Mutating a nanobody against a Thermovirga cupin

The surface that the nanobody covered on its target, the Cupin 2 conserved barrel domain protein from Thermovirga, consisted of several β-strands and neighbouring loops, with a mix of charged, aromatic and aliphatic side chains. All structures and outcomes here were computed, so better or worse binding describes the quality of a predicted interface, untested by experiment.

Target sequence: MKKGNFYLMPEGEKGQEIIEKLLENQAMWIERITSFGSKTPEGVWYDQDTDEWVLLVKGRAQLEFEDGFLLDLNEGDWVFIPAGERHRVTYTSFDPSCLWLAIHMKKPGERP

Starting nanobody: QVQLQESGGGLVQAGGSLRLSCAASGNVSIIRTTGWYRQAPGKERELVASISTLDYRLYADSVKGRFTISRDNAKNTVYLQMNSLKPEDTAVYYCAASREYLLNLYVSNPESYDYWGQGTQVTVSS

Computed backbone of the complex, before any changes:
Amino acid sequence: MKKGNFYLMPEGEKGQEIIEKLLENQAMWIERITSFGSKTPEGVWYDQDTDEWVLLVKGRAQLEFEDGFLLDLNEGDWVFIPAGERHRVTYTSFDPSCLWLAIHMKKPGERP
Amino acid sequence: QVQLQESGGGLVQAGGSLRLSCAASGNVSIIRTTGWYRQAPGKERELVASISTLDYRLYADSVKGRFTISRDNAKNTVYLQMNSLKPEDTAVYYCAASREYLLNLYVSNPESYDYWGQGTQVTVSS
């Protein structure tokens, strides 16, 4: 049995992001992500091989997708990002810091 | 201590492909993020792509859709597959590694990386 408290967050510096893998099996892994006002540098994009479901537990954030779509996230919002869908984090709040729950789903890779 | 060795550079015509390898040796279990940087003559060193042991992958806008970063844990090697090469991709490519998971602002900061390779030249002719 494994047990934890999601709200017992690590300390971090402004601009930092801390990732903690909570659980992993053959099909998926679960992370807690704490963001302290971080954002993806201009001209840099995430492009992952896994499907990602991510919930913003605390704070406020904004994502940008490759087609220029801006998605604002408030506390309690979640988003599903399919594998290969390029995105970047344009904003995360610092006061309060952002707390994310991310689930990455492993699957045999086929990009269209 | 960790040592990084790049390989796979060379001369290629525009539209061609190359695969760079970054082999890590020494105390490799402490590495959490590996990145590829490049430096063209007269320009600053810039992030090309990075990958963490949590499989977060980030790409510079200039290479997205053309370059793919991957890792082989059994060989302690990170690869950069470069397709559809352009003359502006001409640079010395450096492998870098960090003991930390680097995301967002820290991934593009060369000071965030603890270990660097010697570099490998990639030249793309028109």
């Amino acid at each position: 049995m494994k047990k934890g408290n999601f709200y017992l967050m690590p300390e971090g510096e402004k601009g930092q992001e801390i990732i903690e893998k909570l659980l992993e099996n053959q099909a998926m892994w679960i992370e807690r992500i704490t963001s302290f006002g971080s954002k993806t540098p201009e001209g840099v994009w995430y492009d992952q091989d896994t499907d990602e479901w991510v919930l913003l537990v605390k704070g406020r954030a904004q994502l940008e997708f490759e087609d220029g779509f801006l998605l604002d996230l408030n506390e309690g919002d979640w988003v599903f990002i399919p594998a290969g869908e390029r995105h970047r984090v344009t904003y995360t709040s610092f006061d309060p810091s952002c707390l994310w729950l991310a689930i990455h789903m492993k699957k045999p890779g086929e990009r269209p | 201590q960790v040592q990084l060795q790049e390989s796979g550079g060379g001369l290629v015509q525009a539209g061609g492909s190359l695969r760079l390898s970054c082999a890590a040796s020494g105390n490799v279990s402490i590495i959490r993020t590996t990145g590829w940087y490049r430096q063209a003559p007269g320009k600053e060193r810039e992030l090309v792509a990075s990958i963490s042991t949590l499989d977060y992958r980030l790409y510079a806008d200039s290479v997205k859709g053309r370059f793919t970063i991957s890792r082989d844990n059994a060989k302690n090697t990170v690869y950069l597959q470069m397709n559809s090469l352009k003359p502006e991709d001409t640079a010395v490519y450096y492998c870098a590694a960090s003991r930390e998971y680097l995301l967002n602002l820290y991934v593009s900061n060369p000071e965030s990386y603890d270990y660097w390779g010697q570099g490998t030249q990639v030249t793309v002719s028109s």

Numbering runs sequentially along each chain rather than by an antibody scheme. Every mutation was made in the nanobody, and each mutant was compared with its parent, the best design up to that point.

L105E replaced a CDR3 leucine with glutamate. The starting design had no reliable placement on the target, so the leucine's contacts were unknown. The mutant was predicted to bind worse and was dropped. It could not be placed reliably either, leaving no structural explanation.

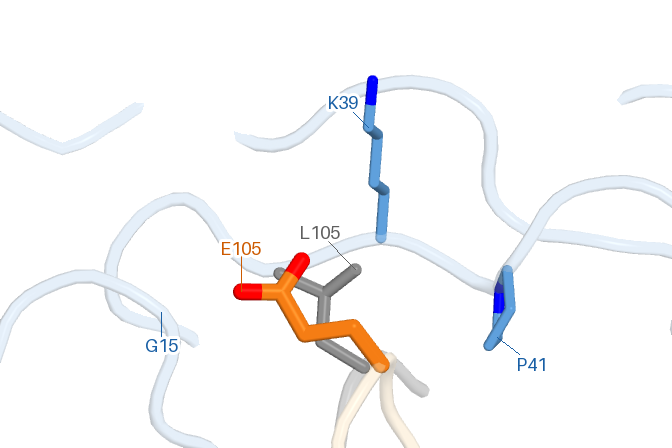
L105E, with the old side chain in gray, the new one in orange, and target residues G15, K39 and P41 in blue. Each close-up shows one of several predicted models, with close polar atoms joined by dashes; only those that persist from model to model count as bonds in the text.

Y106S exchanged the adjacent CDR3 tyrosine, whose contacts were also unknown, for serine. This mutant was predicted to bind better and became the parent. The nanobody now adopted a defined position, with S106 only grazing target G15. Since serine contributed so little contact, the gain may have come from removing an obstructive ring.

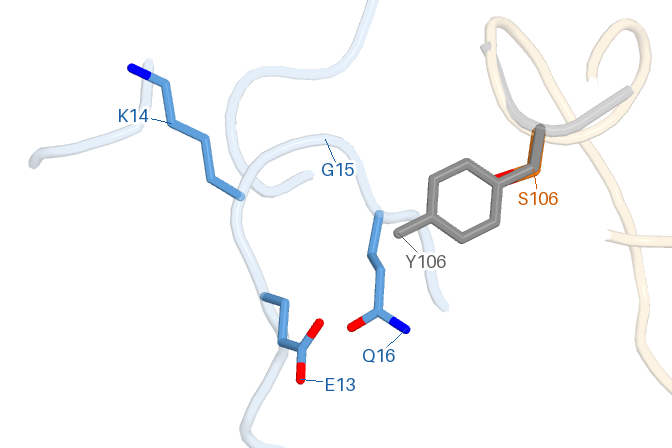
Y106S beside target residues E13, K14, G15 and Q16.

Y56R put arginine in place of a CDR2 tyrosine that lay against target I19, E31, Y46, Q48 and H104 and hydrogen-bonded to E31 and H104. Predicted binding was far worse, and the mutant had no dependable bound arrangement. A flexible, charged chain probably could not reproduce the fit of a flat ring tipped with a hydroxyl.

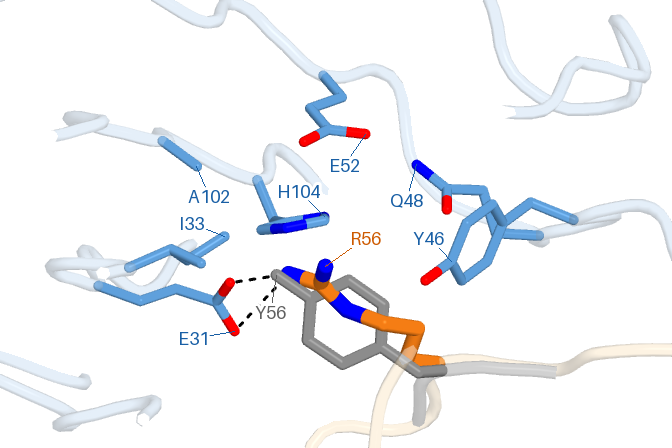
Y56R among target residues including E31, Y46, Q48 and H104.

L58F enlarged a CDR2 leucine that rested on target V44 and Y46. The mutant was predicted to bind far worse. Its position on the target was uncertain, but phenylalanine may have been too bulky or rigid for this hydrophobic patch.

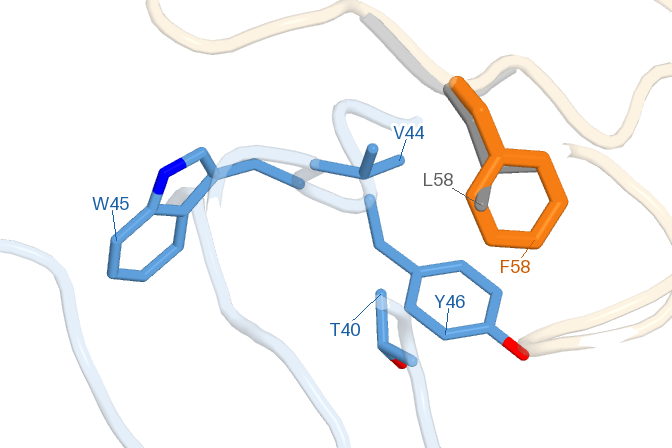
L58F with target residues T40, V44, W45 and Y46.

L58V shortened the same leucine over target V44 and Y46. It too was predicted to bind far worse and gave no trustworthy complex. Valine branches nearer the backbone and may not have reached the patch. Together, the two mutants suggested that leucine's shape mattered beyond its hydrophobicity.

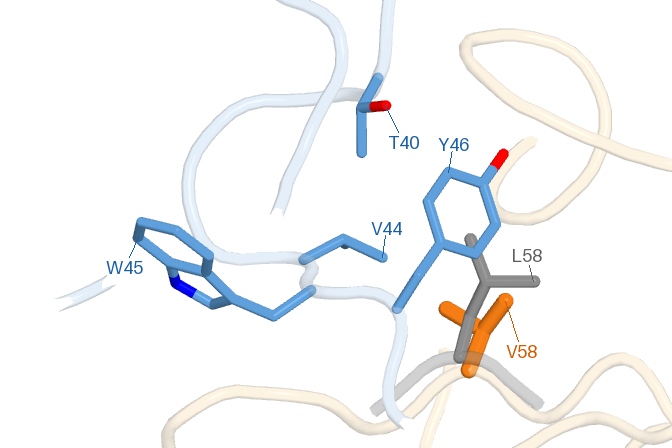
L58V with target residues T40, V44, W45 and Y46.

L105W introduced tryptophan where the CDR3 leucine touched target P41 and shared a backbone hydrogen bond with target K39. The prediction was for far worse binding, with no settled placement. The large indole may have crowded a spot where the two backbones approached closely.

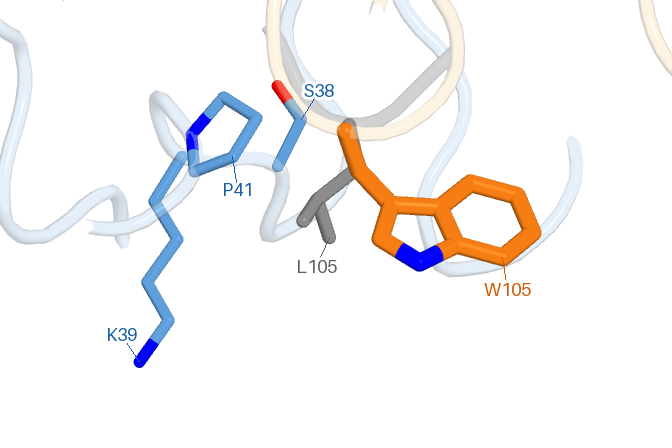
L105W near target residues S38, K39 and P41.

L105E was then made in the parent carrying S106, replacing the leucine that met target P41 and the K39 backbone. This time the mutant was predicted to bind better, and it became the parent. E105 gave up P41 but kept the backbone bond, lay against target S38 and K39, and hydrogen-bonded through its side chain to the K39 backbone. A flexible acceptor apparently suited this loop, though the benefit appeared only once Y106S was present.

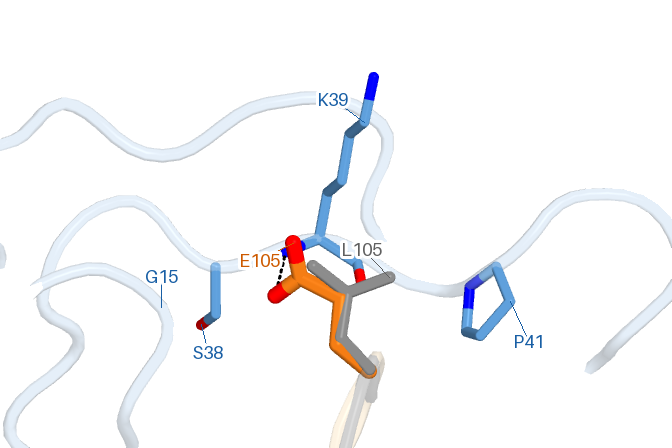
L105E near target residues G15, S38, K39 and P41.

R57K exchanged one positive CDR2 residue for another. The arginine had a backbone hydrogen bond with target D47 and lay against target D49, forming a salt bridge. The mutant was predicted to bind better and was carried forward. Lysine kept all these interactions, while nanobody N104 lost its packing against target E17, so the contacts did not explain the gain.

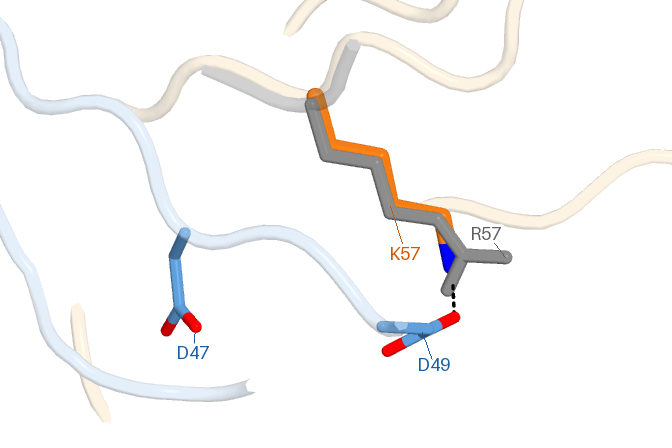
R57K with target residues D47 and D49.

N104F replaced a CDR3 asparagine that hydrogen-bonded to target E17, Y46 and both the side chain and backbone of T40, while resting against K39 and T40. Binding was predicted to be worse. F104 touched target E17, S35, S38, K39 and V89 but hydrogen-bonded only through its backbone, to E17. Nanobody L103 gained contacts with target E17, I33 and Y46, while nanobody Y56 lost touch with Y46. The new contacts apparently did not repay the loss of the amide's hydrogen bonds.

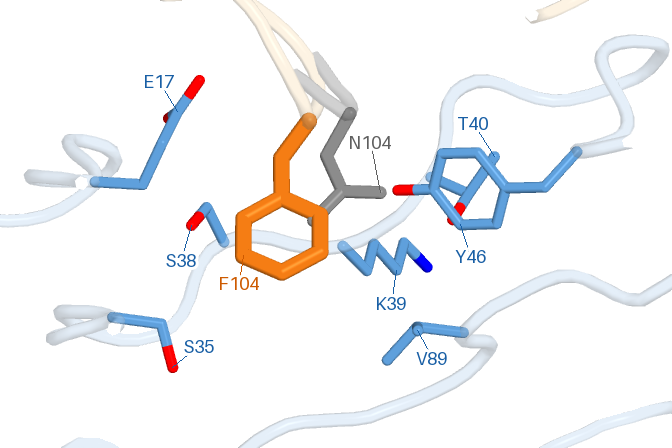
N104F among target residues including E17, K39, T40 and V89.

Y56R was made again, now alongside K57 and E105. Here the tyrosine contacted target E31, Y46, Q48 and H104, with hydrogen bonds to E31 and H104. The mutant was predicted to bind worse. R56 formed salt bridges with target E31 and E52 and hydrogen bonds with Q48 and H104, but the ring's packing was gone. Matching the site's negative charge seemed less valuable than filling it snugly.

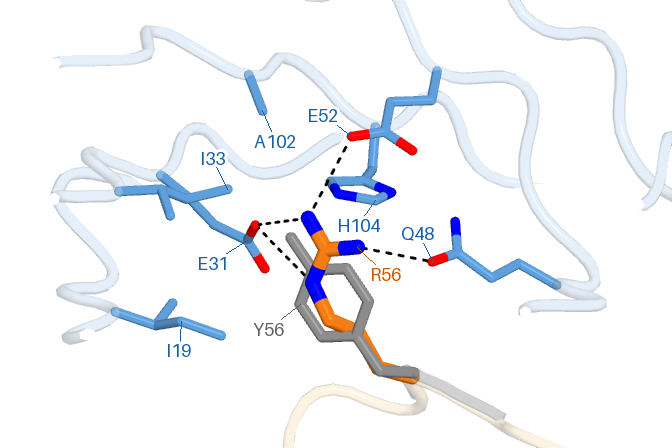
Y56R among target residues including E31, Q48, E52 and H104.

N104L swapped the asparagine bonded to target E17, T40 and Y46 for a nonpolar residue of similar size. This mutant was predicted to bind far worse. L104 lay against target E17, S38, K39 and V89, with a backbone hydrogen bond to E17. Nanobody L103 gained a backbone bond to target Y46, and nanobody V107 reached target P41. As with phenylalanine, the missing side-chain hydrogen bonds were the likely cost.

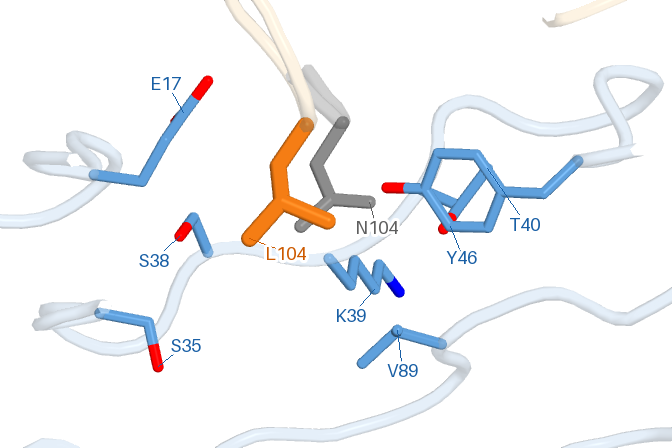
N104L among target residues including E17, K39, T40 and Y46.

S108Y placed tyrosine at a CDR3 serine that touched target P41. Far worse binding was predicted, and no reliable complex emerged. Tyrosine retained a hydroxyl, so its bulk was the more plausible problem.

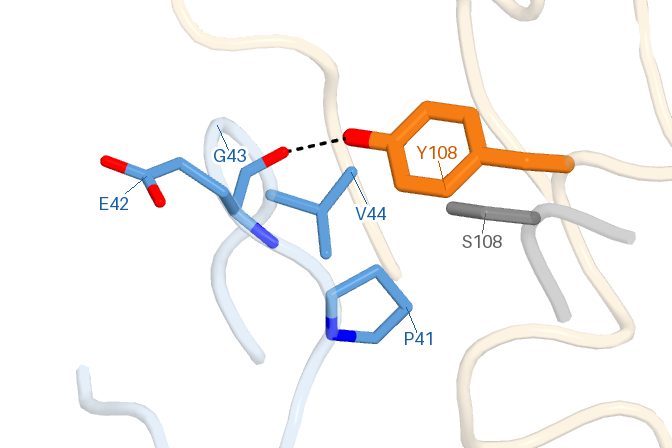
S108Y beside target residues P41, E42, G43 and V44.

Y59G removed the side chain of a CDR2 tyrosine that leaned on target D47 and shared a backbone hydrogen bond with target W45. The mutant was predicted to bind about as well as the parent, which was retained. Glycine kept the backbone bond but lost D47, and nanobody K64 no longer touched W45. The backbone therefore appeared to supply what mattered here.

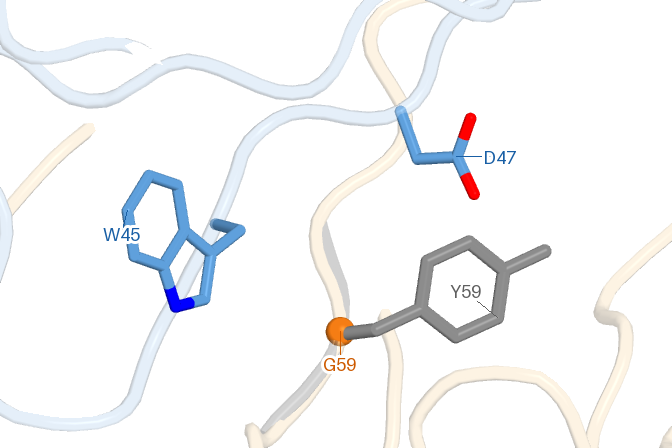
Y59G with target residues W45 and D47.

S108W put tryptophan in place of the serine next to target P41. It was predicted to bind far worse and could not be positioned with confidence. The two aromatic replacements suggested that there was little spare room beside this target loop.

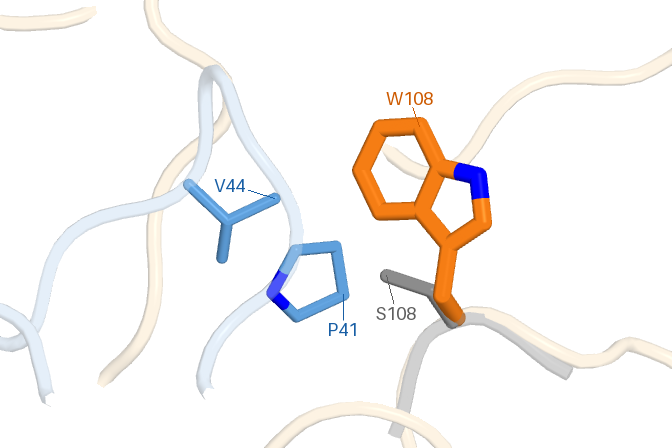
S108W beside target residues P41 and V44.

Y56A cut the tyrosine that met target E31, Y46, Q48 and H104 back to a methyl group. Predicted binding was far worse, with no clear bound orientation. Removing both ring and hydroxyl probably deprived the interface of an anchor.

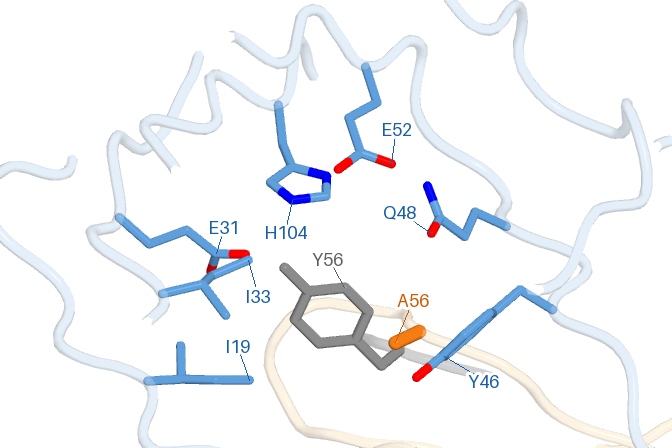
Y56A among target residues including I19, E31, Y46 and H104.

Y56V substituted a branched hydrophobic residue for that tyrosine, the hydrogen-bonding partner of target E31 and H104. This mutant was also predicted to bind far worse, and its placement was unresolved. Valine presumably lacked both the reach and the polar tip that the site favored.

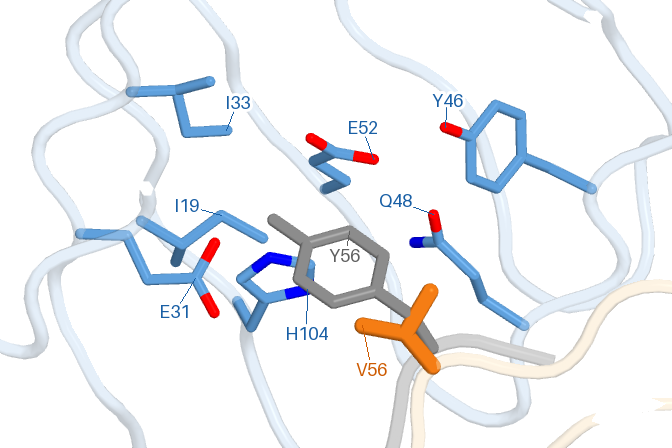
Y56V among target residues including E31, I33, Q48 and H104.

D55Y changed a CDR2 aspartate lying against target W29 to tyrosine. Predicted binding was essentially unchanged, and the parent stayed. Y55 touched the same tryptophan, suggesting that neither negative charge nor small size was needed here.

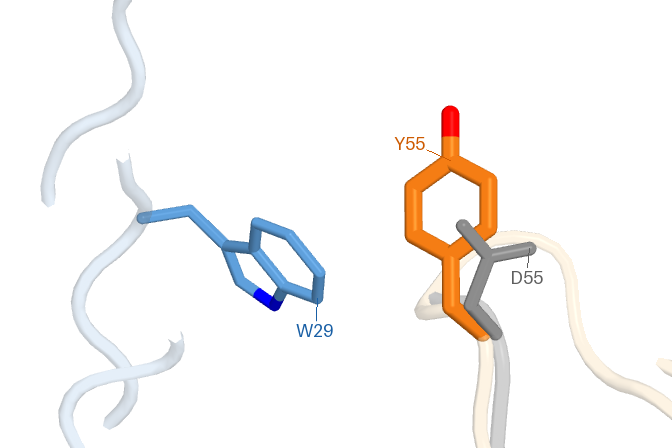
D55Y with target residue W29.

N104P introduced proline at the asparagine that hydrogen-bonded to target E17, T40 and Y46. The mutant was predicted to bind far worse and yielded no dependable complex. Proline lacks both the side-chain amide and a backbone NH, so it probably removed those bonds and may also have distorted CDR3.

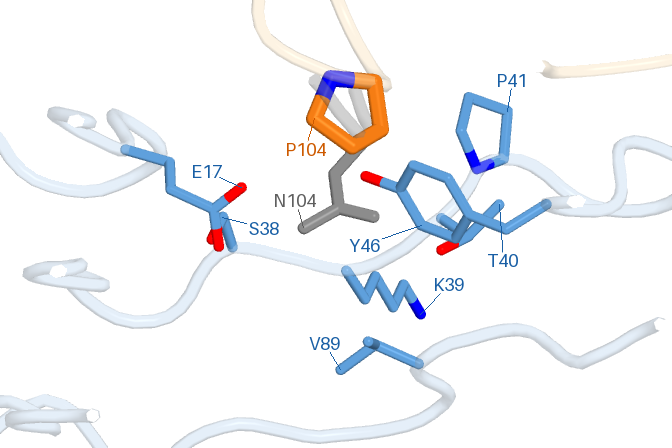
N104P among target residues including E17, T40, P41 and Y46.

The best design overall carried R57K, L105E and Y106S. It was predicted to bind far better than the starting nanobody, although confidence in its modelled interface was only moderate.

Final nanobody: QVQLQESGGGLVQAGGSLRLSCAASGNVSIIRTTGWYRQAPGKERELVASISTLDYKLYADSVKGRFTISRDNAKNTVYLQMNSLKPEDTAVYYCAASREYLLNESVSNPESYDYWGQGTQVTVSS

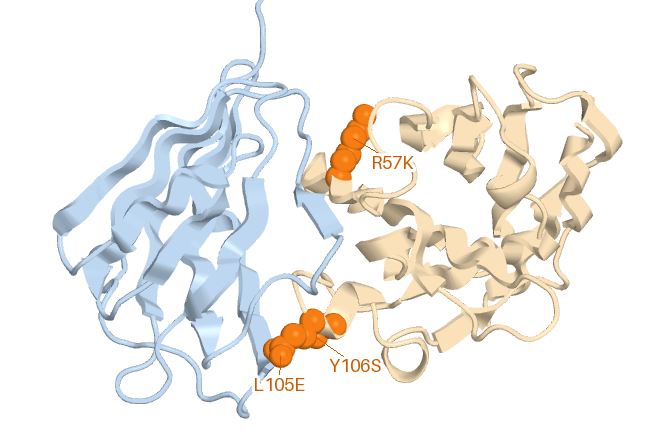
The whole final complex, with the target in pale blue, the nanobody in pale orange, and the side chains from R57K, L105E and Y106S as orange spheres.

The predictions favored a binder that laid its backbone along the target, with nanobody K57, Y59 and D61 hydrogen-bonded to the backbones of target D47, W45 and G43. Among the tested side chains, the interface appeared to rest on a tyrosine at 56 reaching target E31 and H104, a leucine at 58 fitting target V44 and Y46, and an asparagine at 104 bonding to target E17, T40 and Y46. Nanobody L54, Y101 and L103 also covered target I19, and framework K64 formed a salt bridge with target E66, but these positions were not varied.

Around that core, the predictions favored lysine at nanobody position 57 opposite target D49, small serines at 106 and 108, and glutamate at 105 once S106 was present. Positions 55 and 59 each tolerated the one substitution tried. The changes to avoid, on this computed evidence, were aromatic bulk at 105, 106 or 108, a larger or smaller residue at 58, nonpolar replacements at 104, and giving up the tyrosine at 56, even in exchange for salt bridges.